Changing a minibinder against Imm1, step by step

Target, the immunity protein Imm1 from Nonomuraea: MPELTADAAKTFITRLEQNFEDAGDWNVQPTLMLITVFAGQDPNTPGTLGVTPVFPSDWISDGQLVADALAAAGPPMLCPLVPEELQVVAVAVAYEAKVLEDPNFGKDARLLYCGLADGTLVGAGRVRGDEANVKTYAPDHPHDTTPAAVRRLAMAVLGGL

Starting minibinder, 75 residues: MIVKVPLNFMGRTFYAEVEKEDLEANDGKVPPEHVENVVDRFSREMGFVSDDPEKELRMLRRYVRLLFLRIKVRL

Backbone model:
């Protein structure tokens, strides 16, 4: 069973964040995503990652906190969304927040977190108008509520496959 | 060859008919014509359900771009 490495996840999340940036949209709803590869893919062979987005009506209510919606989500909700030909290798979320620290206080930021089977989290962040920054977090890193919820959800979805 | 890709948008499921070749790796360079073909067909066949069709279309386009995001990586 192929597992996505942290290095591959960094490459992917960089391109995923750029895809949101290329679309040019801000003030958009949070996006939950299942990151997929063809079932039976050899883990030592280059593969093509794709995205199955989970539309807001399936996982989050208007005004609901992203972390709360993620905590309520799980394999029974998500696994049926994926065709048998595809296998989920990561779970990701994209959402927006206001920067609460100088010098960028009050600016919009796009945040992405991509959770792997072993609890590793790869994050991307971009303050509106700036360059993106990508970081990898170990499975035991102490996270705030939303990234912790992504890690839990990813481990649940990927461990139950 | 045509494959059917499920698009579940606002509680409605649409099966986008996409050439298999259009789902090949694009290294993050999503071709706009592939996205617009799916968006246009969804709009014609399913219509809009909100009172802000431009916002709904923008959200749909963003999600369809994700369907065409195909990144080659070493697994």
């Amino acid at each position: 069973m192929p597992e996505l490495t942290a290095d591959a996840a960094k490459t992917f999340i960089t391109r995923l964040e750029q895809n949101f940036e290329d679309a040019g949209d801000w003030n958009v709803q949070p996006t939950l995503m299942l990151i997929t590869v063809f079932a039976g893919q050899d883990p030592n062979t280059p593969g093509t990652l794709g995205v199955t987005p989970v539309f807001p009506s399936d996982w989050i209510s208007d005004g609901q906190l992203v972390a709360d919606a993620l905590a309520a989500a799980g394999p029974p909700m998500l696994c049926p969304l994926v065709p048998e030909e595809l296998q989920v290798v990561a779970v990701a979320v994209a959402y927006e927040a206001k920067v609460l620290e100088d010098p960028n206080f009050g600016k919009d930021a796009r945040l992405l977190y991509c959770g792997l089977a072993d609890g590793t989290l790869v994050g991307a962040g971009r303050v509106r108008g700036d360059e993106a920054n990508v970081k990898t977090y170990a499975p035991d890193h102490p996270h705030d509520t939303t990234p912790a919820a992504v890690r839990r959800l990813a481990m649940a979805v990927l461990g139950g496959l | 060859m045509i494959v059917k890709v499920p698009l579940n948008f606002m509680g409605r499921t649409f099966y986008a008919e996409v050439e298999k070749e259009d789902l090949e790796a694009n290294d993050g360079k999503v071709p706009p014509e592939h996205v617009e073909n799916v968006v246009d067909r969804f709009s014609r066949e399913m219509g809009f359900v909100s009172d802000d069709p431009e916002k709904e279309l923008r959200m749909l386009r963003r999600y369809v771009r994700l369907l065409f995001l195909r990144i080659k990586v070493r697994l």

The site on Imm1 combined a hydrophobic surface around Phe20, Met33, Pro53 and Phe55 with an exposed strand edge. The binder's second helix lay across that surface, while its third strand paired with the backbone of target Gly47 and Leu49. All structures and effects on binding described here were computed, not measured in experiments. Each step was compared with the parent sequence, the best design up to that point, and every change was made in the binder.

The first step changed arginine 70 to alanine, and computed binding went down. Arg70, in the loop before the third strand, had rested against target Thr48 and Gly50. Alanine touched target Val51 instead, the binder shifted, and its Asp27 lost a salt bridge to target Arg15. A methyl group may have been too little to hold this loop in place.

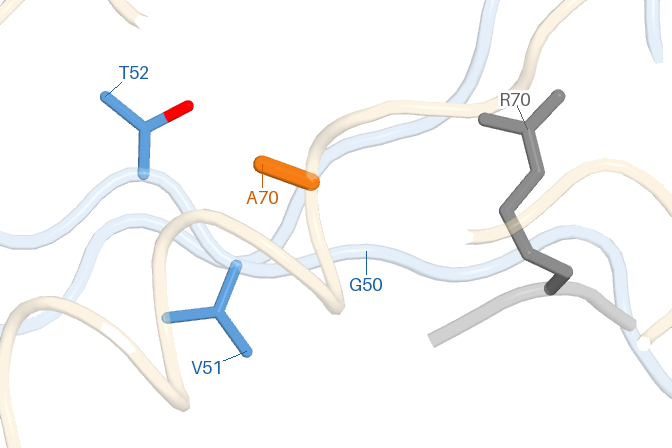
Arginine 70 (gray) to alanine (orange) near target Gly50, Val51 and Thr52 (blue), with the old binder laid onto the new pose. Only one of the repeated predictions is pictured each time, with dashes for its possible hydrogen bonds; the text follows the consensus of the predictions, so the two can differ.

Changing leucine 69 to arginine together with arginine 74 to tyrosine was predicted to impair binding severely. No reliable pose emerged. Leu69 had packed against target Leu16 and Asn19, whereas Arg74 only grazed the target, so a charge in place of the leucine was the likelier cause.

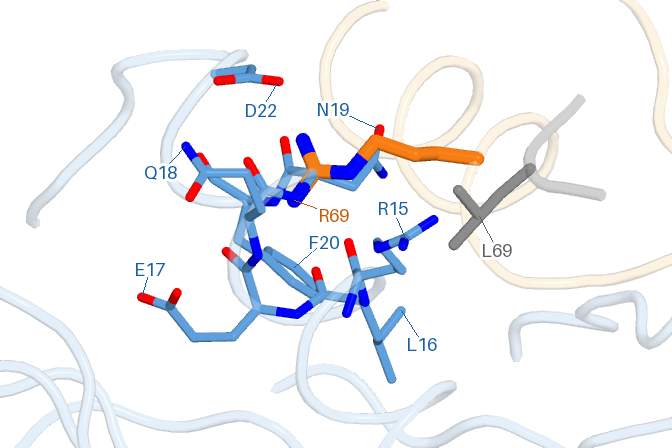
Leucine 69 to arginine, laid onto the parent pose near target Leu16, Asn19 and Phe20.

Next, arginine 58 to leucine was paired with leucine 69 to glutamine, and the modelled interaction got much weaker. Again the binder could not be placed with confidence. Since Arg58 had made no steady contact, this step and the previous one suggested a need for hydrophobic packing at 69, though neither isolated it.

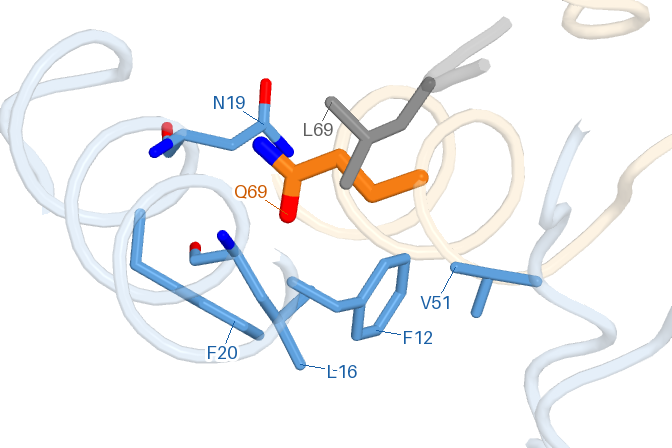
Leucine 69 to glutamine, laid onto the parent pose near target Phe12, Leu16 and Asn19.

With arginine 62 changed to leucine, the design was predicted to bind better. From the second helix, Arg62 had packed against target Phe20 and Val28 and hydrogen-bonded to Thr31 and the Gln29 backbone. Leucine gave up those bonds but stayed against Phe20, and binder Arg65 gained a salt bridge to target Asp25. Burying a charge in this greasy patch had perhaps cost more than the hydrogen bonds repaid. This variant became the parent sequence.

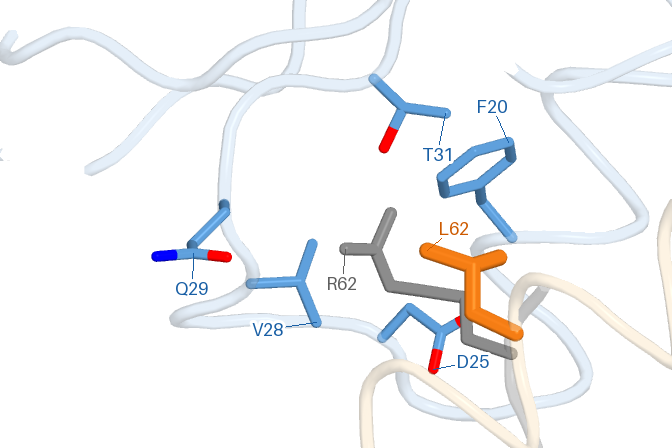
Arginine 62 to leucine, with target Phe20, Val28, Gln29 and Thr31.

Computed binding fell sharply when leucine 62 to isoleucine was combined with valine 73 to glycine. There was no dependable pose to inspect. Val73 had packed against target Ala8, Thr11 and Leu49 while pairing with the Gly47 backbone. Glycine removes such packing and loosens a strand, although the branched isoleucine could also have fitted poorly in the helix.

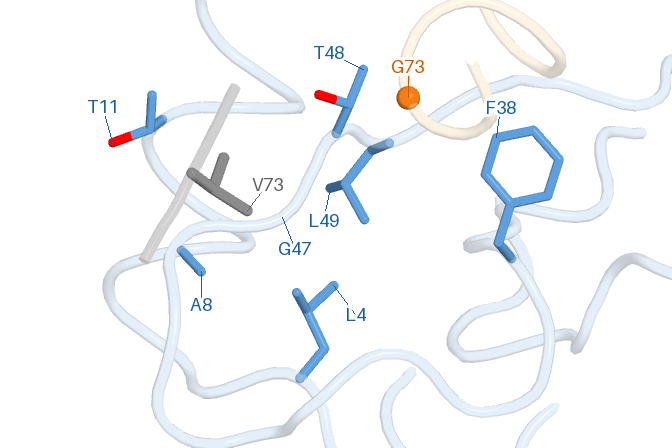
Valine 73 to glycine, laid onto the parent pose near target Ala8, Thr11, Gly47 and Leu49.

The following step, valine 30 to leucine with tyrosine 63 to leucine, was predicted to diminish binding. Leu63 kept the tyrosine's contact with target Pro53 and added Phe55, but position 30 lost its faint touch on target Asn19. Binder Gly28 and Arg65 also lost their hydrogen bonds to Asn19, which may have outweighed the added packing.

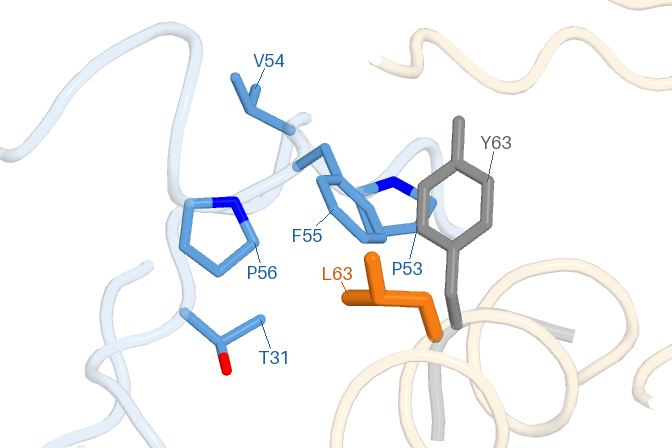
Tyrosine 63 to leucine, with target Pro53, Val54, Phe55 and Pro56.

Arginine 65 to phenylalanine, made alongside arginine 70 to lysine, weakened the modelled interaction. Phe65 leaned on target Asn19 but could replace neither the arginine's hydrogen bond to that residue nor its salt bridge to Asp25. Lys70 preserved the contact with target Thr48, so the lost polar bonds at 65 offered the simpler explanation.

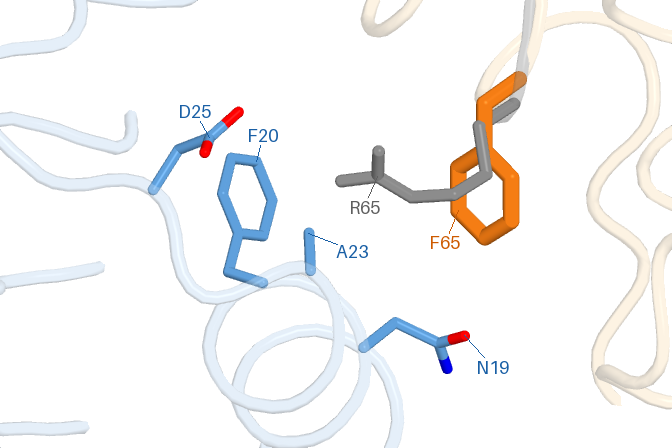
Arginine 65 to phenylalanine, with target Asn19, Phe20, Ala23 and Asp25.

In the first helix, histidine 34 to leucine and arginine 41 to glutamine were together predicted to boost binding. Neither position had a steady target contact before or after, and binder Leu66 merely traded target Val51 for Phe20. The contacts did not explain the gain. Both changes were carried forward.

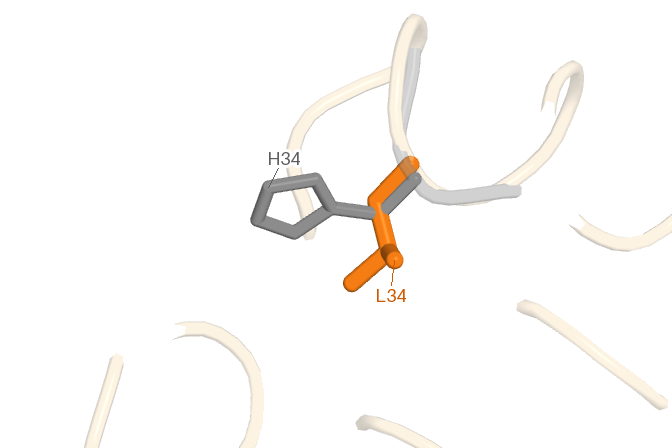
Histidine 34 to leucine, with no target residue near enough to draw.

Changing lysine 72 to arginine and leucine 75 to threonine left computed binding about the same. Arg72 only brushed the target where lysine had packed against Pro46, and Thr75 lost the leucine's contacts with target Gln41 and Gly47. Those contacts seemed to contribute little, unless a new hydrogen bond from binder Arg58 to target Asn27 compensated. The parent sequence was retained.

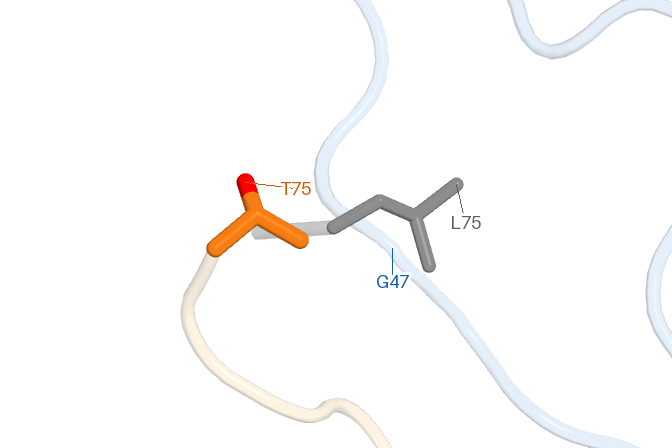
Leucine 75 to threonine near target Gly47, with the old binder laid onto the new pose.

A variant carrying glycine 28 to tryptophan and valine 30 to isoleucine was predicted to bind worse. Trp28 lay against target Arg15 and Gln18, but the glycine's backbone hydrogen bond to Asn19 was gone. Ile30, like valine, hardly reached the target. The loop may have depended on a backbone shape that glycine adopts more easily.

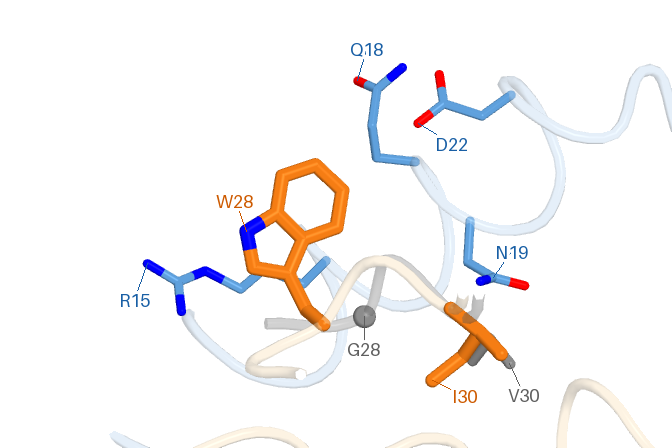
Glycine 28 to tryptophan and valine 30 to isoleucine, with target Arg15, Gln18, Asn19 and Asp22.

Leucine 67 to valine made no appreciable difference to predicted binding. Leucine had skimmed target Val51 and Pro53, and valine settled against Pro53. This helix position apparently accepted either aliphatic side chain, and the change was not kept.

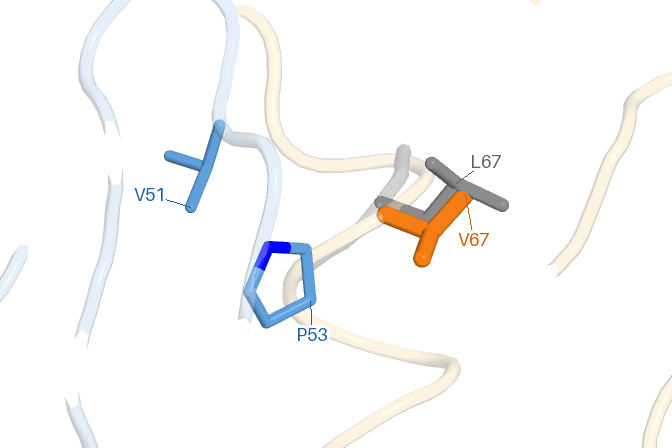
Leucine 67 to valine, with target Val51 and Pro53.

When arginine 58 to lysine was joined by methionine 59 to glutamine, the modelled interaction got stronger. Unlike the unengaged arginine, Lys58 hydrogen-bonded to the backbone of target Trp26 and packed against Val28. Gln59 gave up methionine's contacts with target Phe55 and Pro56, but stayed against Gln29 and bonded to its backbone. Exposed loop backbone offers partners for polar side chains, which plausibly explained the gain, though neither change could be credited alone. Both entered the parent sequence.

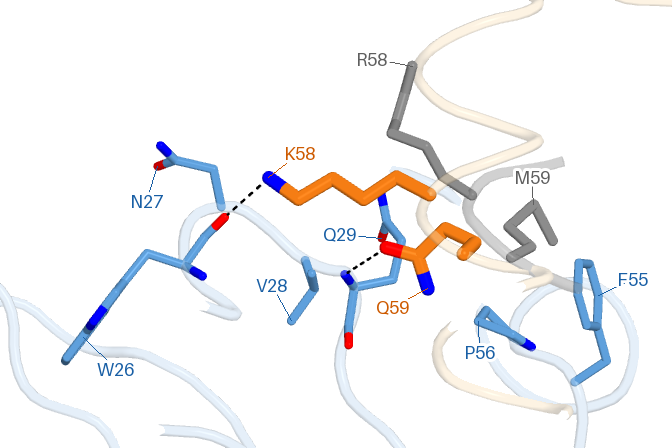
Arginine 58 to lysine and methionine 59 to glutamine, with target Trp26, Val28, Gln29, Phe55 and Pro56.

Returning lysine 58 to arginine while changing tyrosine 63 to isoleucine was predicted to diminish binding greatly. Arg58 bonded to the backbone of target Asn27 instead of Trp26 and left Val28. Ile63 kept target Pro53 and Phe55 but lost Val54. Farther away, binder Met10 and Gly28 lost backbone hydrogen bonds to target Asp58 and Asn19, suggesting that the pair of changes had disturbed how the binder sat.

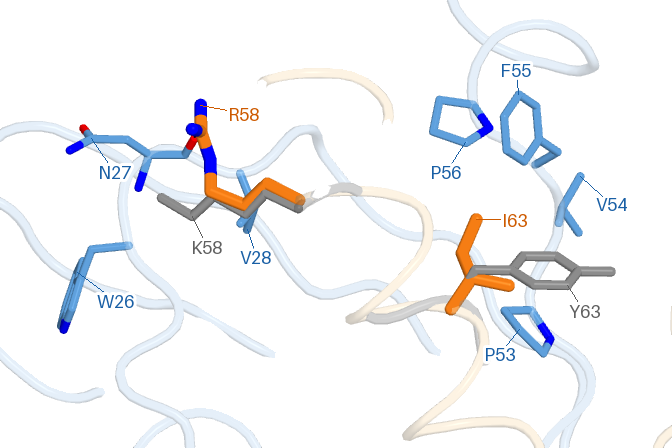
Lysine 58 to arginine and tyrosine 63 to isoleucine, with target Trp26, Asn27, Pro53 and Phe55.

After a change of arginine 70 to asparagine, computed binding held roughly level, and the parent sequence stayed. Asparagine packed against target Thr48 as arginine had. Set beside the earlier alanine result, this suggested that reaching Thr48 mattered more than carrying a positive charge.

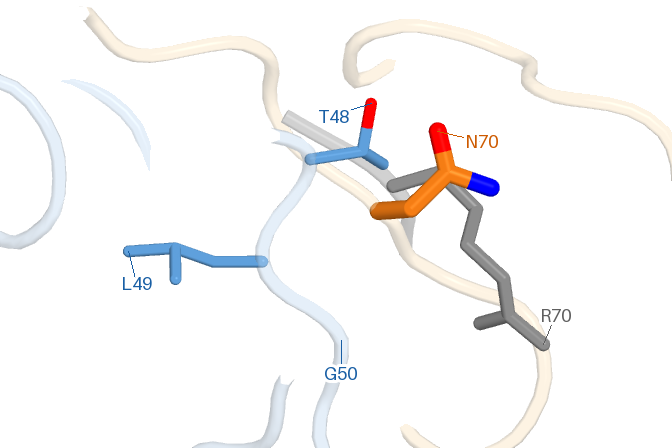
Arginine 70 to asparagine, with target Thr48, Leu49 and Gly50.

Lysine 72 to tyrosine was predicted to impair binding. The ring kept the lysine's contact with target Pro46 and added Gly47, while binder Leu69 lost touch with target Val51. These small shifts gave no clear reason for the decline.

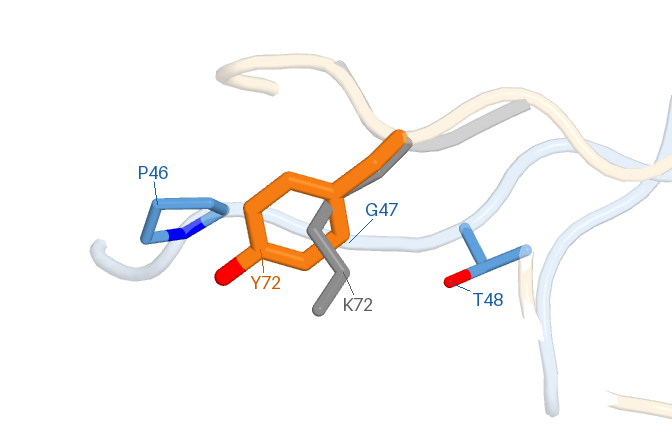
Lysine 72 to tyrosine, with target Pro46, Gly47 and Thr48.

The next step changed glutamine 59 to methionine and valine 73 to arginine, and the design was predicted to bind far worse. Its pose was too uncertain to read. Methionine had been tolerated at 59 in earlier parents, so suspicion fell on Arg73, long and charged where valine had fitted among target Ala8, Thr11 and Leu49.

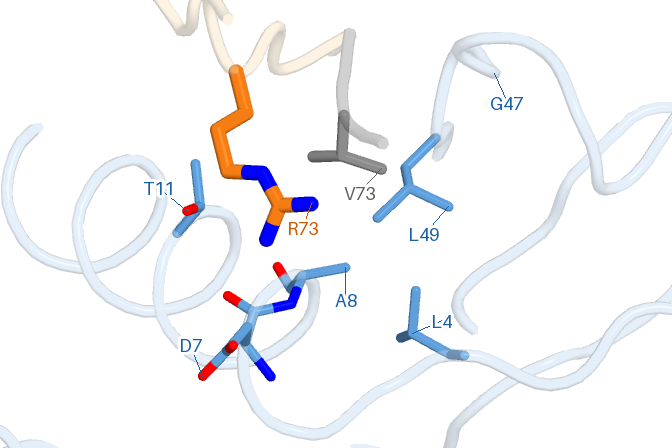
Valine 73 to arginine, laid onto the parent pose near target Ala8, Thr11 and Leu49.

On its own, isoleucine 71 to tyrosine sent computed binding steeply down. Ile71 had packed against target Phe12 and Arg15 and paired with the backbone of Leu49. Tyrosine held no steady contact at all. The larger ring probably could not fit, and so pulled this part of the strand away from its partner.

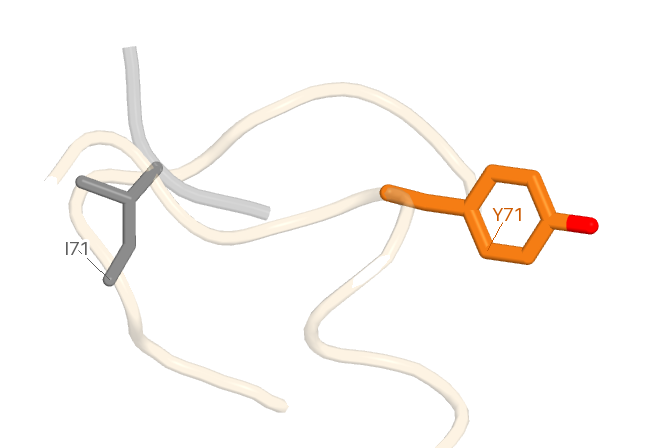
Isoleucine 71 to tyrosine, with the old binder laid onto the new pose and no target residue near enough to draw.

With leucine 66 changed to methionine and isoleucine 71 to glycine, the modelled interaction became far weaker. No trustworthy pose was found. Leu66 had sat against target Phe20, Met33 and Pro53, and the effect of replacing it could not be separated. Glycine at 71, however, had no side chain to offer target Phe12, consistent with a spot that needed filling without crowding.

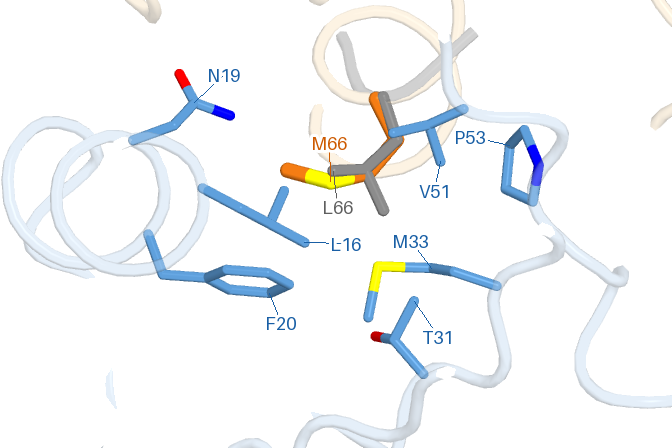
Leucine 66 to methionine, with target Phe20, Met33, Val51 and Pro53.

The best design combined arginine 62 to leucine, histidine 34 to leucine, arginine 41 to glutamine, arginine 58 to lysine and methionine 59 to glutamine. It was predicted to bind far better than the starting design, and its interface was modelled with confidence.

Final sequence: MIVKVPLNFMGRTFYAEVEKEDLEANDGKVPPELVENVVDQFSREMGFVSDDPEKELKQLRLYVRLLFLRIKVRL

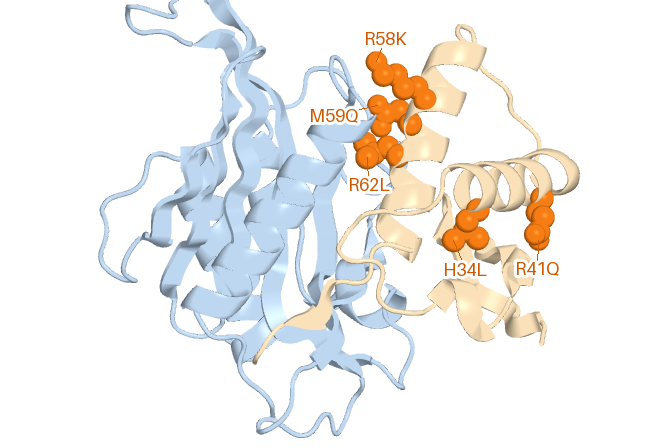
The whole final complex, with the target pale blue, the binder pale orange and side chains that differ from the start as orange spheres.

Against Imm1, the predictions favored a binder strand paired with target Gly47 and Leu49 and anchored by medium-sized, branched hydrophobic residues, Ile71 and Val73. They also favored nonpolar packing from the helix and following loop: Leu62 and Leu66 against target Phe20, Tyr63 against target Pro53 and Phe55, and Leu69 beside target Asn19 and Val51. Among these binder positions, only 62 and 71 were tested by single changes.

Around that core, the predictions favored polar partners: binder Lys58 and Gln59 for the target backbone at Trp26 and Gln29, Arg65 for target Asn19 and Asp25, and Gly28 for its backbone bond to target Asn19. Binder position 70 appeared to need a side chain that reached target Thr48, while 67 and 75 tolerated the replacements tried. Leu34 and Gln41 helped as a pair from outside the interface. The changes to avoid, several inferred from paired steps, were glycine or much larger side chains at 71 and 73, charged or polar residues at 69, arginine at 62, aliphatic replacements for Tyr63, and aromatic rings at 28, 65 or 72.